# Reading a Strand-Edge Interface, One Substitution at a Time

The surface covered here is mostly one exposed strand of the target, with charged residues at both ends and small or greasy ones between, flanked by a short helical stretch, a loop and a nearby tryptophan. The target is an HTH marR-type domain-containing protein from Actinomycetes, and the binder is a 63-residue minibinder. Every structure and every outcome below comes from computation; nothing has been measured at the bench.

Target sequence: MAVKSAATRLEEKWRDILSVHARTMCEIDRVLHPHGLGASDFEVLDILASEAPGEGDQCRVQNLVGRVHLSQSALSRLIGRLEKDGLVERSVCVEDRRGVWVALTDKGRALHAEVLPLQRDVLARLLGSRAVPMP

Starting binder, the first parent sequence: SNLEPRIERRTPDGLDYLVIRVVDKKTGMVRSFWARLDRPGPLERALAAYERWKRRYRREQRQ

Predicted starting complex, target first:
């Protein structure tokens, strides 16, 4: 009888995590599509909505890059799309060309609140009703 | 026009800024231009940025 190595069990666990993540992201895209949003769009709105009120739901674009795990160019294009839809406000610092801030508009805050239950329902259905394998 | 600019003062991170915030009432688009108050000509600098942006914005809206 062959006994699986610890390395093989870890790789199998990793692939299960990847599979659950891929299915979850795909389902989030599906439920958000009627609202004109993708999963990455929602992630940006969700991060901005979670900022402390004293910060005014603002975030420097550079700080956002690390939190959404997108390239700077991909994030810039996504922010531009959200801005054109009136969901976020882009603030440009005249003295610092890299000083760009992004914040939710009232419309963006309202849309985030509207779709948040849909995204949370996907998480509950796919992560809460499925056990992630434990060693 | 549909643009409604307003002048505001904001002090995030302990720095004072003069802010020109503009809303396009037709589309809901919002943009703002922030100039440090501790440097000369903050209104002039923010206005220059706003006017440059406004010219580009109006060309794109007519296409």

The binder's third strand lies alongside target residues Glu89 to Glu95, and the backbones of binder Ser32 and Trp34 hydrogen-bond with those of target Arg90, Val92 and Val94. Around this core, binder Arg21 pairs with target Glu89, Arg31 with Glu83, and Arg45 with Glu95. Each variant below is compared with the parent sequence of the moment.

## 1. p.Val30Ala

Is binding to the target diminished in the p.Val30Ala variant? In the parent sequence, Val30 sits on the third strand and packs against target Glu89 and Thr105.

No, it is predicted to be undiminished, and the parent sequence stays as it was. Ala30 still rests on Glu89 but no longer reaches Thr105, and the hydrogen bond from binder Ser32 to Glu89 disappears. The smaller side chain probably explains the lost reach, which seems to cost little.

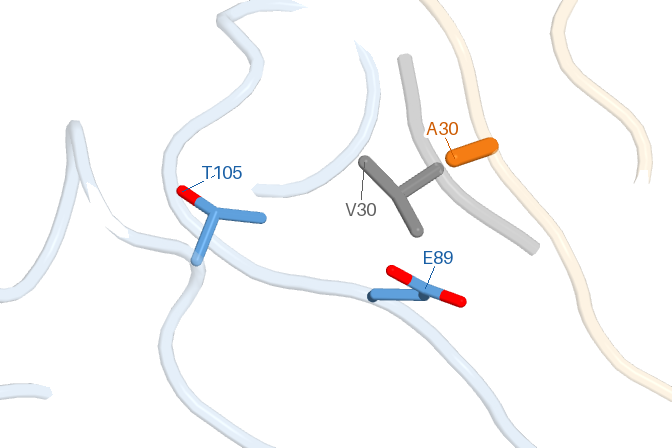
Close-up of p.Val30Ala with target Glu89 and Thr105; the old side chain is gray, the new one orange and the target's residues blue. Each close-up shows one of several predicted models, with close polar atoms joined by dashes; the description keeps to bonds found in a majority of the models.

## 2. p.Phe33Tyr

Suppose someone swapped in p.Phe33Tyr. Would that be an upgrade for binding? Phe33, also on the third strand, only grazes target Val92.

Yes, a large upgrade is predicted, and Tyr33 joins the parent sequence. The new ring packs on both Val92 and Val94. Tyrosine keeps the aromatic face and adds a polar hydroxyl, so it may suit a greasy patch at the protein's surface, though the contacts alone hardly account for so big a gain.

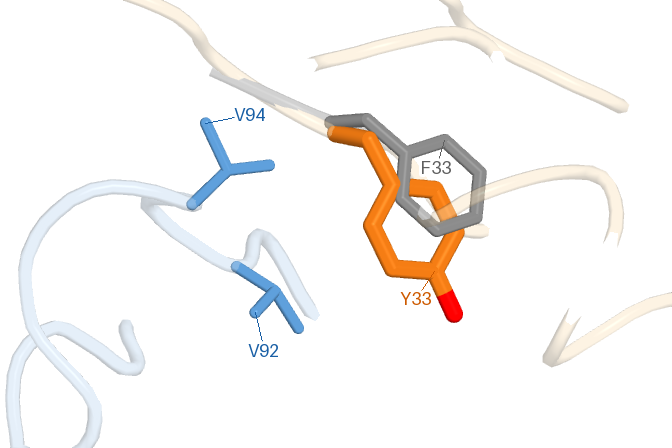
Close-up of p.Phe33Tyr with target Val92 and Val94.

## 3. p.Ser32Val

Classify the effect of p.Ser32Val on binding to the target as increased, decreased, or unchanged. Ser32 hydrogen-bonds to target Glu89 and Ser91, while its backbone pairs with Arg90 and Val92.

Decreased, and by a wide margin, according to the prediction; the parent sequence is kept. The model finds no placement trustworthy enough for new contacts to be read. Valine's side chain cannot hydrogen-bond, which may be part of the problem.

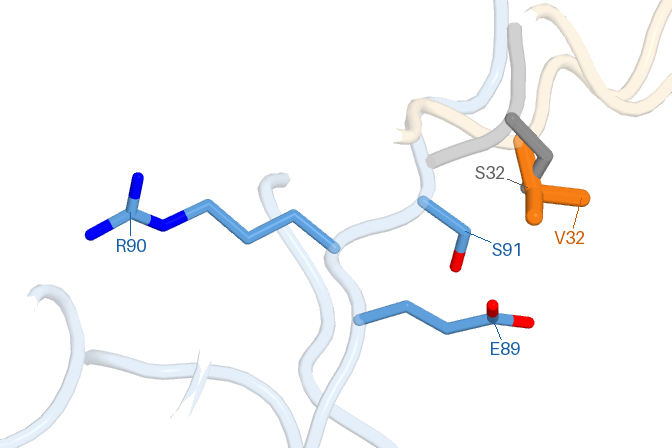
Close-up of p.Ser32Val with target Glu89, Arg90 and Ser91.

## 4. p.Pro12Leu with p.Asp13Glu

Thinking about p.Pro12Leu together with p.Asp13Glu for the binder. Worth it? Pro12, on the first strand, makes only slight contact with target Glu55, and Asp13, in the loop that follows, has no lasting contact.

Probably, yes. A gain in binding is predicted, and both substitutions enter the parent sequence. Leu12 now packs on target Trp101, and Glu13 forms a salt bridge with Arg60. A greasy side chain against tryptophan and a negative one beside arginine are both sensible matches, but the pair was tried together, so the credit cannot be divided.

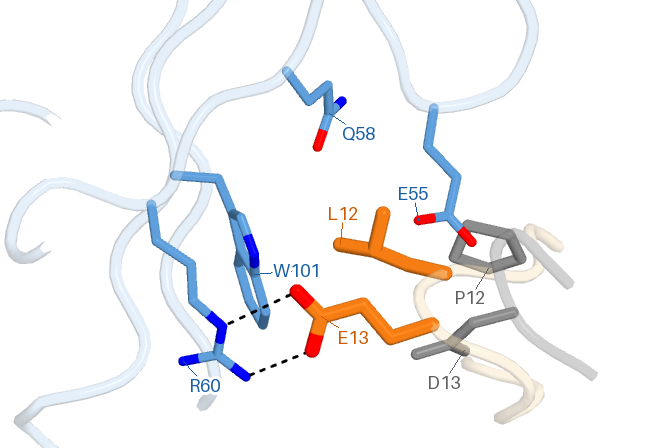
Close-up of p.Pro12Leu and p.Asp13Glu with target Glu55, Gln58, Arg60 and Trp101.

## 5. p.Met29Arg

Is binding to the target diminished in the p.Met29Arg variant? Met29, at the start of the third strand, packs on target Glu83.

Yes, diminished, the prediction says, so Met29 stays. Arg29 gains a salt bridge with Glu83, yet it also lies against Lys84. Two positive charges side by side may offset the benefit of the new pairing.

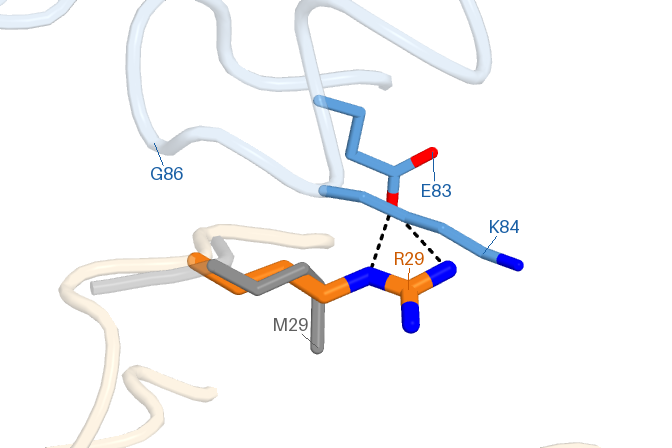
Close-up of p.Met29Arg with target Glu83, Lys84 and Gly86.

## 6. p.Ser32Arg

Suppose someone swapped in p.Ser32Arg. Would that be an upgrade for binding? Ser32 still offers its hydrogen bonds to target Glu89 and Ser91, plus the backbone pairing with Arg90 and Val92.

No, a severe downgrade is predicted, and the parent sequence is unchanged. Arg32 forms a salt bridge with Glu89, packs on Ser91 and keeps the backbone pairing. Meanwhile, binder Arg21 loses its own salt bridge with Glu89, Val30 leaves Thr105 and Tyr33 leaves Val94. The much larger side chain probably crowds out its neighbours.

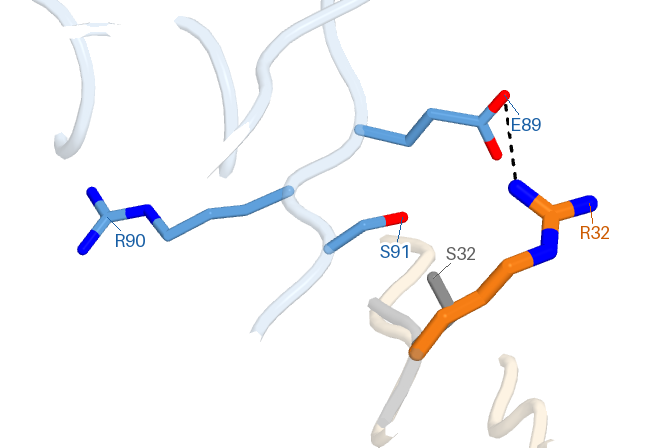
Close-up of p.Ser32Arg with target Glu89, Arg90 and Ser91.

## 7. p.Glu13Lys with p.Tyr33Asp

Classify the effect of p.Glu13Lys plus p.Tyr33Asp on binding to the target as increased, decreased, or unchanged. Glu13 holds target Arg60 through a salt bridge, and Tyr33 packs on Val92 and Val94.

Decreased, with a large predicted loss; neither substitution is carried forward. Lys13 finds no lasting partner, Asp33 merely brushes the two valines, and binder Arg31 drops its salt bridge with Glu83. Lysine has the wrong charge for Arg60 and aspartate is a poor match for valines, but the two effects cannot be separated here.

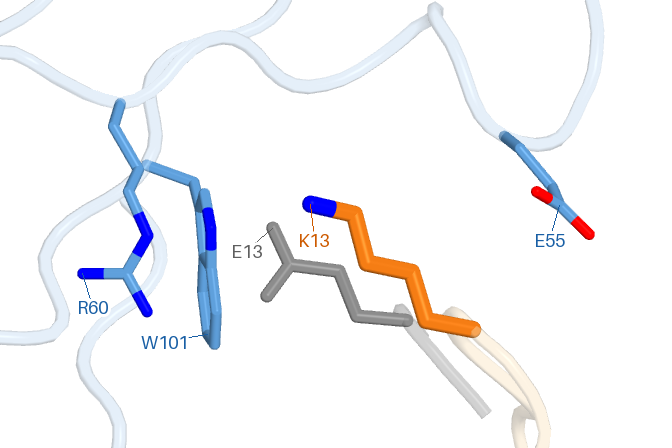
Close-up of p.Glu13Lys with target Glu55, Arg60 and Trp101.

## 8. p.Met29Val

Thinking about p.Met29Val for the binder. Worth it? Met29 packs on target Glu83, as before.

Not for binding; no change is expected, and methionine remains. Val29 packs on Lys84 instead of Glu83. One uncharged, greasy side chain replaces another, so it seems plausible that the exchange comes out even.

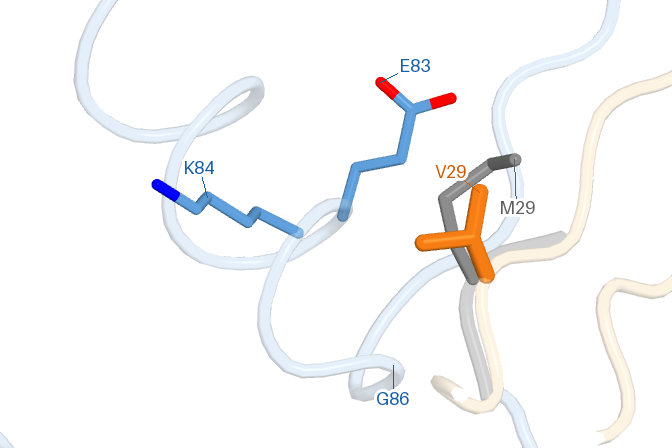
Close-up of p.Met29Val with target Glu83, Lys84 and Gly86.

## 9. p.Ala35Ser

Is binding to the target diminished in the p.Ala35Ser variant? Ala35, towards the end of the third strand, lightly touches target Val94 and Glu95.

No, it is predicted to be undiminished, though not improved, and Ala35 stays. Ser35 gains a hydrogen bond to Glu95, and binder Arg45 now packs there too. Serine is nearly as small as alanine, so it probably fits without disturbance; the extra bond appears to add little.

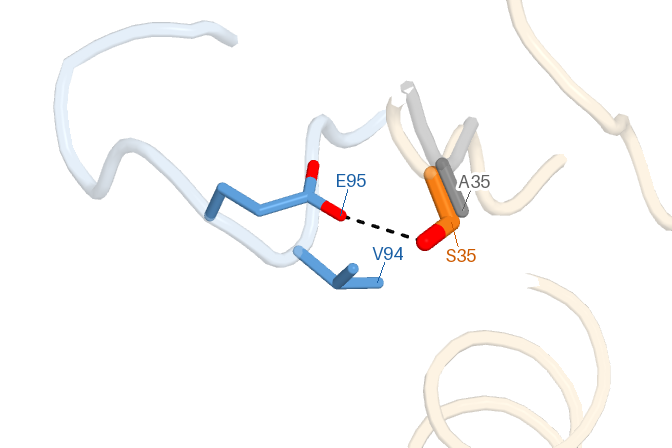
Close-up of p.Ala35Ser with target Val94 and Glu95.

## 10. p.Arg45Ala

Suppose someone swapped in p.Arg45Ala. Would that be an upgrade for binding? Arg45, on the binder's helix, makes a salt bridge with target Glu95.

No, more of a wash, by prediction; the parent sequence keeps its arginine. Ala45 has no charge to offer and only skims Val94. The salt bridge therefore seems to contribute little, perhaps because binder Arg36 still contacts Glu95.

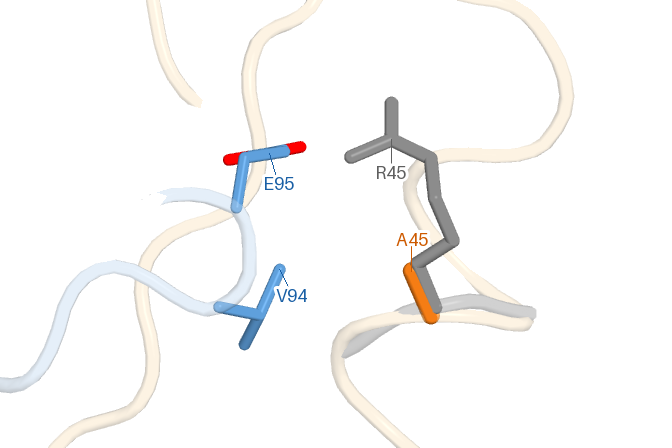
Close-up of p.Arg45Ala with target Val94 and Glu95.

## 11. p.Leu12Lys

Classify the effect of p.Leu12Lys on binding to the target as increased, decreased, or unchanged. Leu12 packs on target Trp101.

Unchanged, as far as the model can tell, so leucine is retained. Lys12 still packs on Trp101 and adds a hydrogen bond to Gln58. Elsewhere, Val30 loses Thr105, and Ser32 and Trp34 lose hydrogen bonds to Glu89 and Ser91 respectively. Lysine's long chain can both cover the tryptophan and offer a polar end, which may balance those losses.

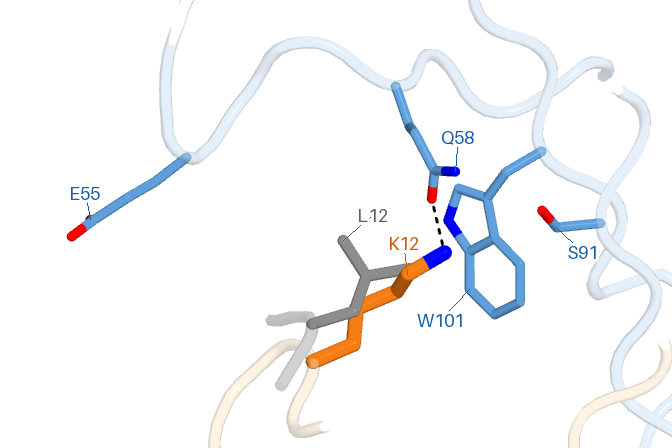
Close-up of p.Leu12Lys with target Glu55, Gln58, Ser91 and Trp101.

## 12. p.Tyr17Lys

Thinking about p.Tyr17Lys for the binder. Worth it? Tyr17, on the second strand, makes light contact with target Cys93 and Trp101.

Probably not; binding is predicted to fall, and Tyr17 stays. Lys17 has no lasting contact. Binder Trp34 picks up packing on Val92 and Cys93, and Ser32 on Ser91, but Ser32 loses its hydrogen bond to Ser91 and Val30 a backbone one with Arg90. Losing an aromatic ring near Trp101 is a likely contributor.

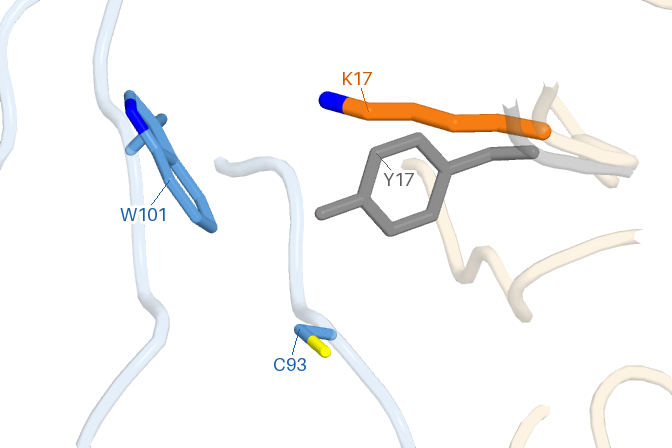
Close-up of p.Tyr17Lys with target Cys93 and Trp101.

## 13. p.Trp34Met

Is binding to the target diminished in the p.Trp34Met variant? Trp34, in mid-strand, packs on and hydrogen-bonds to target Ser91, while its backbone pairs with Val92 and Val94.

No; it is predicted to be enhanced, and Met34 enters the parent sequence. The backbone pairing survives, and Met34 packs on Ser91, Cys93 and Trp101. Binder Arg10 now forms a salt bridge with Glu89 and a hydrogen bond to Ser91, and Leu12 reaches Gln58. Ser32 loses its bond to Ser91, and Val30 its backbone bond with Arg90. A slimmer greasy side chain may simply let the neighbours settle closer.

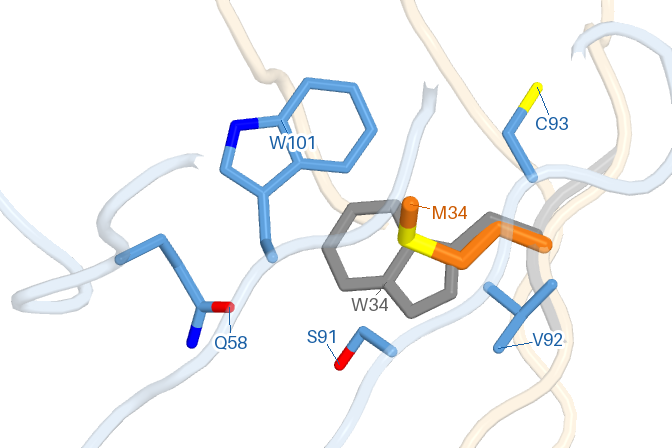
Close-up of p.Trp34Met with target Gln58, Ser91, Val92, Cys93 and Trp101.

## 14. p.Arg10Met

Suppose someone swapped in p.Arg10Met. Would that be an upgrade for binding? Arg10, on the first strand, now holds target Glu89 by a salt bridge and Ser91 by a hydrogen bond.

No, a downgrade is predicted, and the arginine is kept. Met10 has no lasting contact; Val30 also leaves Thr105, and Ser32 loses its hydrogen bond to Glu89. Methionine cannot supply the positive charge that Glu89 appears to favor.

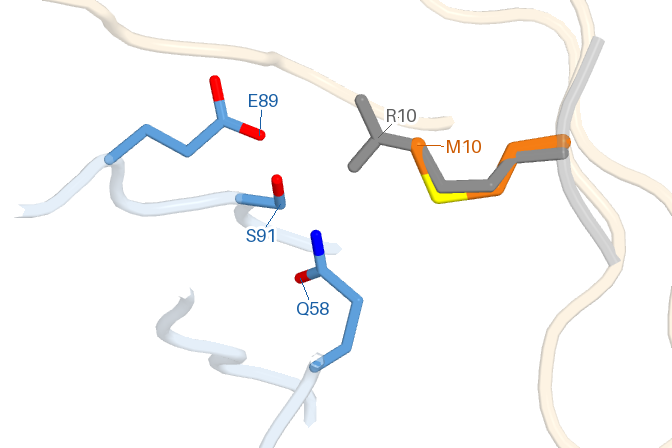
Close-up of p.Arg10Met with target Gln58, Glu89 and Ser91.

## 15. p.Ala35Gly

Classify the effect of p.Ala35Gly on binding to the target as increased, decreased, or unchanged. Ala35 still makes only faint contact with target Val94 and Glu95.

Decreased, the prediction says, and alanine remains. Gly35 keeps the same faint contacts, while binder Tyr17 gains packing on Cys93 and Arg45 on Glu95. The contacts do not explain the drop.

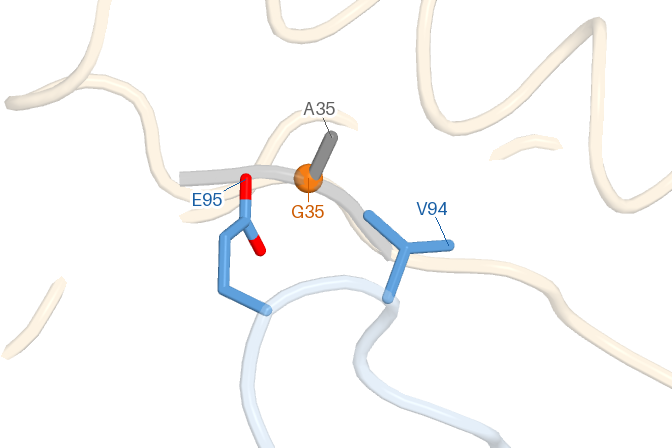
Close-up of p.Ala35Gly with target Val94 and Glu95.

## 16. p.Ser32Val, in the newer parent sequence

Thinking about p.Ser32Val for the binder, now that its surroundings have changed. Worth it? Ser32 hydrogen-bonds to target Glu89, packs on Ser91 and pairs by backbone with Arg90 and Val92.

Probably not; binding is predicted to fall, and serine stays. This time the pose is readable: Val32 keeps the backbone pairing and the packing on Ser91 but loses the bond to Glu89. Val30 also leaves Thr105, and Arg31 no longer packs on Arg90. The missing polar group is the likeliest cause.

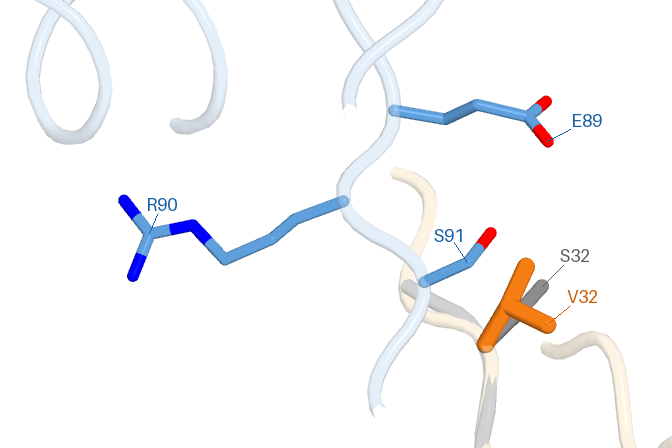
Close-up of p.Ser32Val with target Glu89, Arg90 and Ser91.

## 17. p.Arg21Ser with p.Arg31Asn

Is binding to the target diminished in the p.Arg21Ser, p.Arg31Asn variant? Arg21, on the second strand, forms a salt bridge with target Glu89; Arg31, on the third, forms one with Glu83 and packs on Arg90 despite the like charge.

Yes, heavily diminished by prediction, and both arginines stay. Ser21 scarcely meets Glu89, and Asn31 keeps only a hydrogen bond to Glu83. Removing two positive charges from an acidic stretch is a reasonable explanation, though the share of each is unknown.

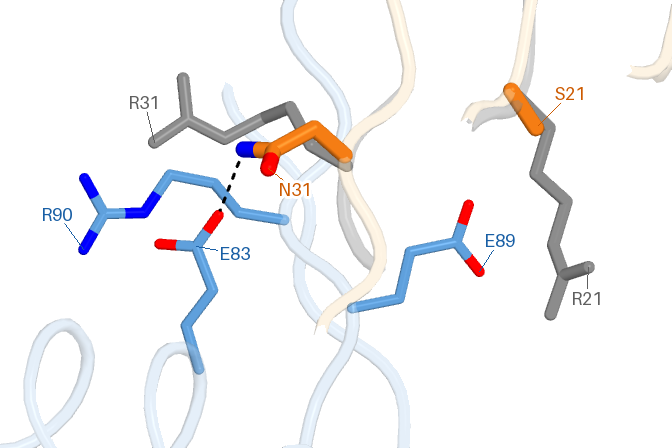
Close-up of p.Arg21Ser and p.Arg31Asn with target Glu83, Glu89 and Arg90.

## 18. p.Glu13Phe with p.Arg31His

Suppose someone swapped in p.Glu13Phe and p.Arg31His. Would that be an upgrade for binding? Glu13 packs on target Arg60 and Trp101 and forms a salt bridge with Arg60; Arg31 has its salt bridge with Glu83.

No, a steep downgrade is predicted, and the parent sequence is untouched. Phe13 still packs on Trp101 but gives up Arg60, while His31 packs on Arg90 and exchanges its salt bridge for a hydrogen bond to Glu83. Two charge pairings vanish together, which may explain the fall without showing which matters more.

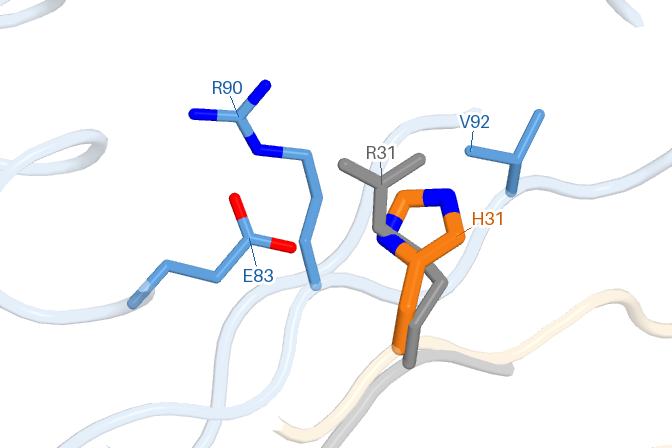
Close-up of p.Arg31His with target Glu83, Arg90 and Val92.

## 19. p.Ala35Gln

Classify the effect of p.Ala35Gln on binding to the target as increased, decreased, or unchanged. Ala35 has just its faint contacts with target Val94 and Glu95.

Decreased, by prediction, and alanine is kept. Gln35 packs on Glu95, where binder Arg39 adds a salt bridge and Arg45 some packing. Arg36, however, loses both its packing and its backbone hydrogen bond there. The longer side chain probably pushes into space that Arg36 was using.

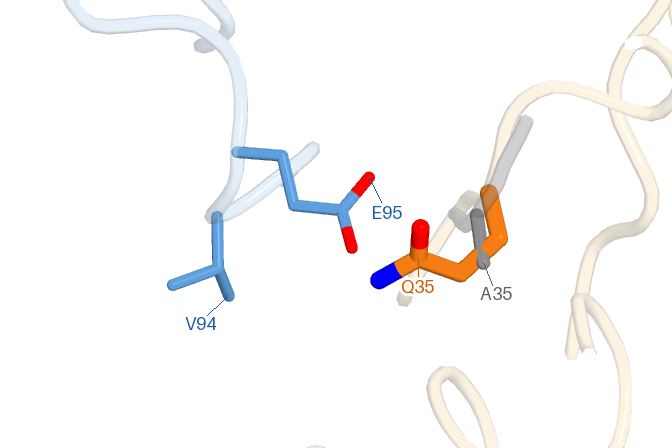
Close-up of p.Ala35Gln with target Val94 and Glu95.

## The design that leads

The best predicted design carries p.Phe33Tyr, p.Pro12Leu, p.Asp13Glu and p.Trp34Met, and is expected to bind far better than the starting binder.

Final binder sequence: SNLEPRIERRTLEGLDYLVIRVVDKKTGMVRSYMARLDRPGPLERALAAYERWKRRYRREQRQ

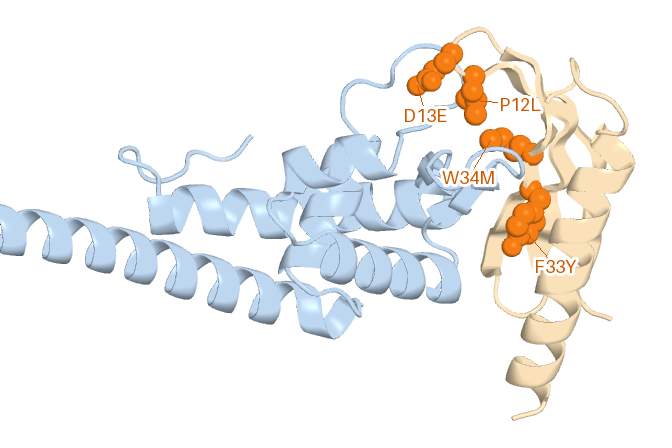
The whole final complex, with the target pale blue, the binder pale orange and the side chains that differ from the start shown as orange spheres.

## What this target wants from a binder

The predictions favor a strand laid along target residues Glu89 to Glu95, with small changes in side chain deciding how well it sits. Position 32 wants a small polar residue: serine outdoes valine in two settings, and arginine does badly despite its salt bridge. At 33, tyrosine is preferred to phenylalanine over Val92 and Val94, and aspartate looks unsuitable, though it was tried only alongside another change. At 34, methionine is favored over tryptophan. Position 35 should stay small, since alanine and serine are level while glycine and glutamine fall behind.

Around the strand, positive charge helps where it meets Glu83 and Glu89. Arg10 has support from a single substitution; Arg21 and Arg31 have it only from paired ones. Tyr17 is worth keeping near Trp101. Position 12 accepts leucine or lysine, and a glutamate at 13 suits Arg60, again with evidence only from pairs. Positions 30 and 45 tolerate alanine, and 29 takes methionine or valine but not arginine.

The broader caution is that a new salt bridge is not automatically a gain. The predictions favor charge where it has an opposite partner and room to reach it, and disfavor bulk or charge that disturbs neighbours already in place.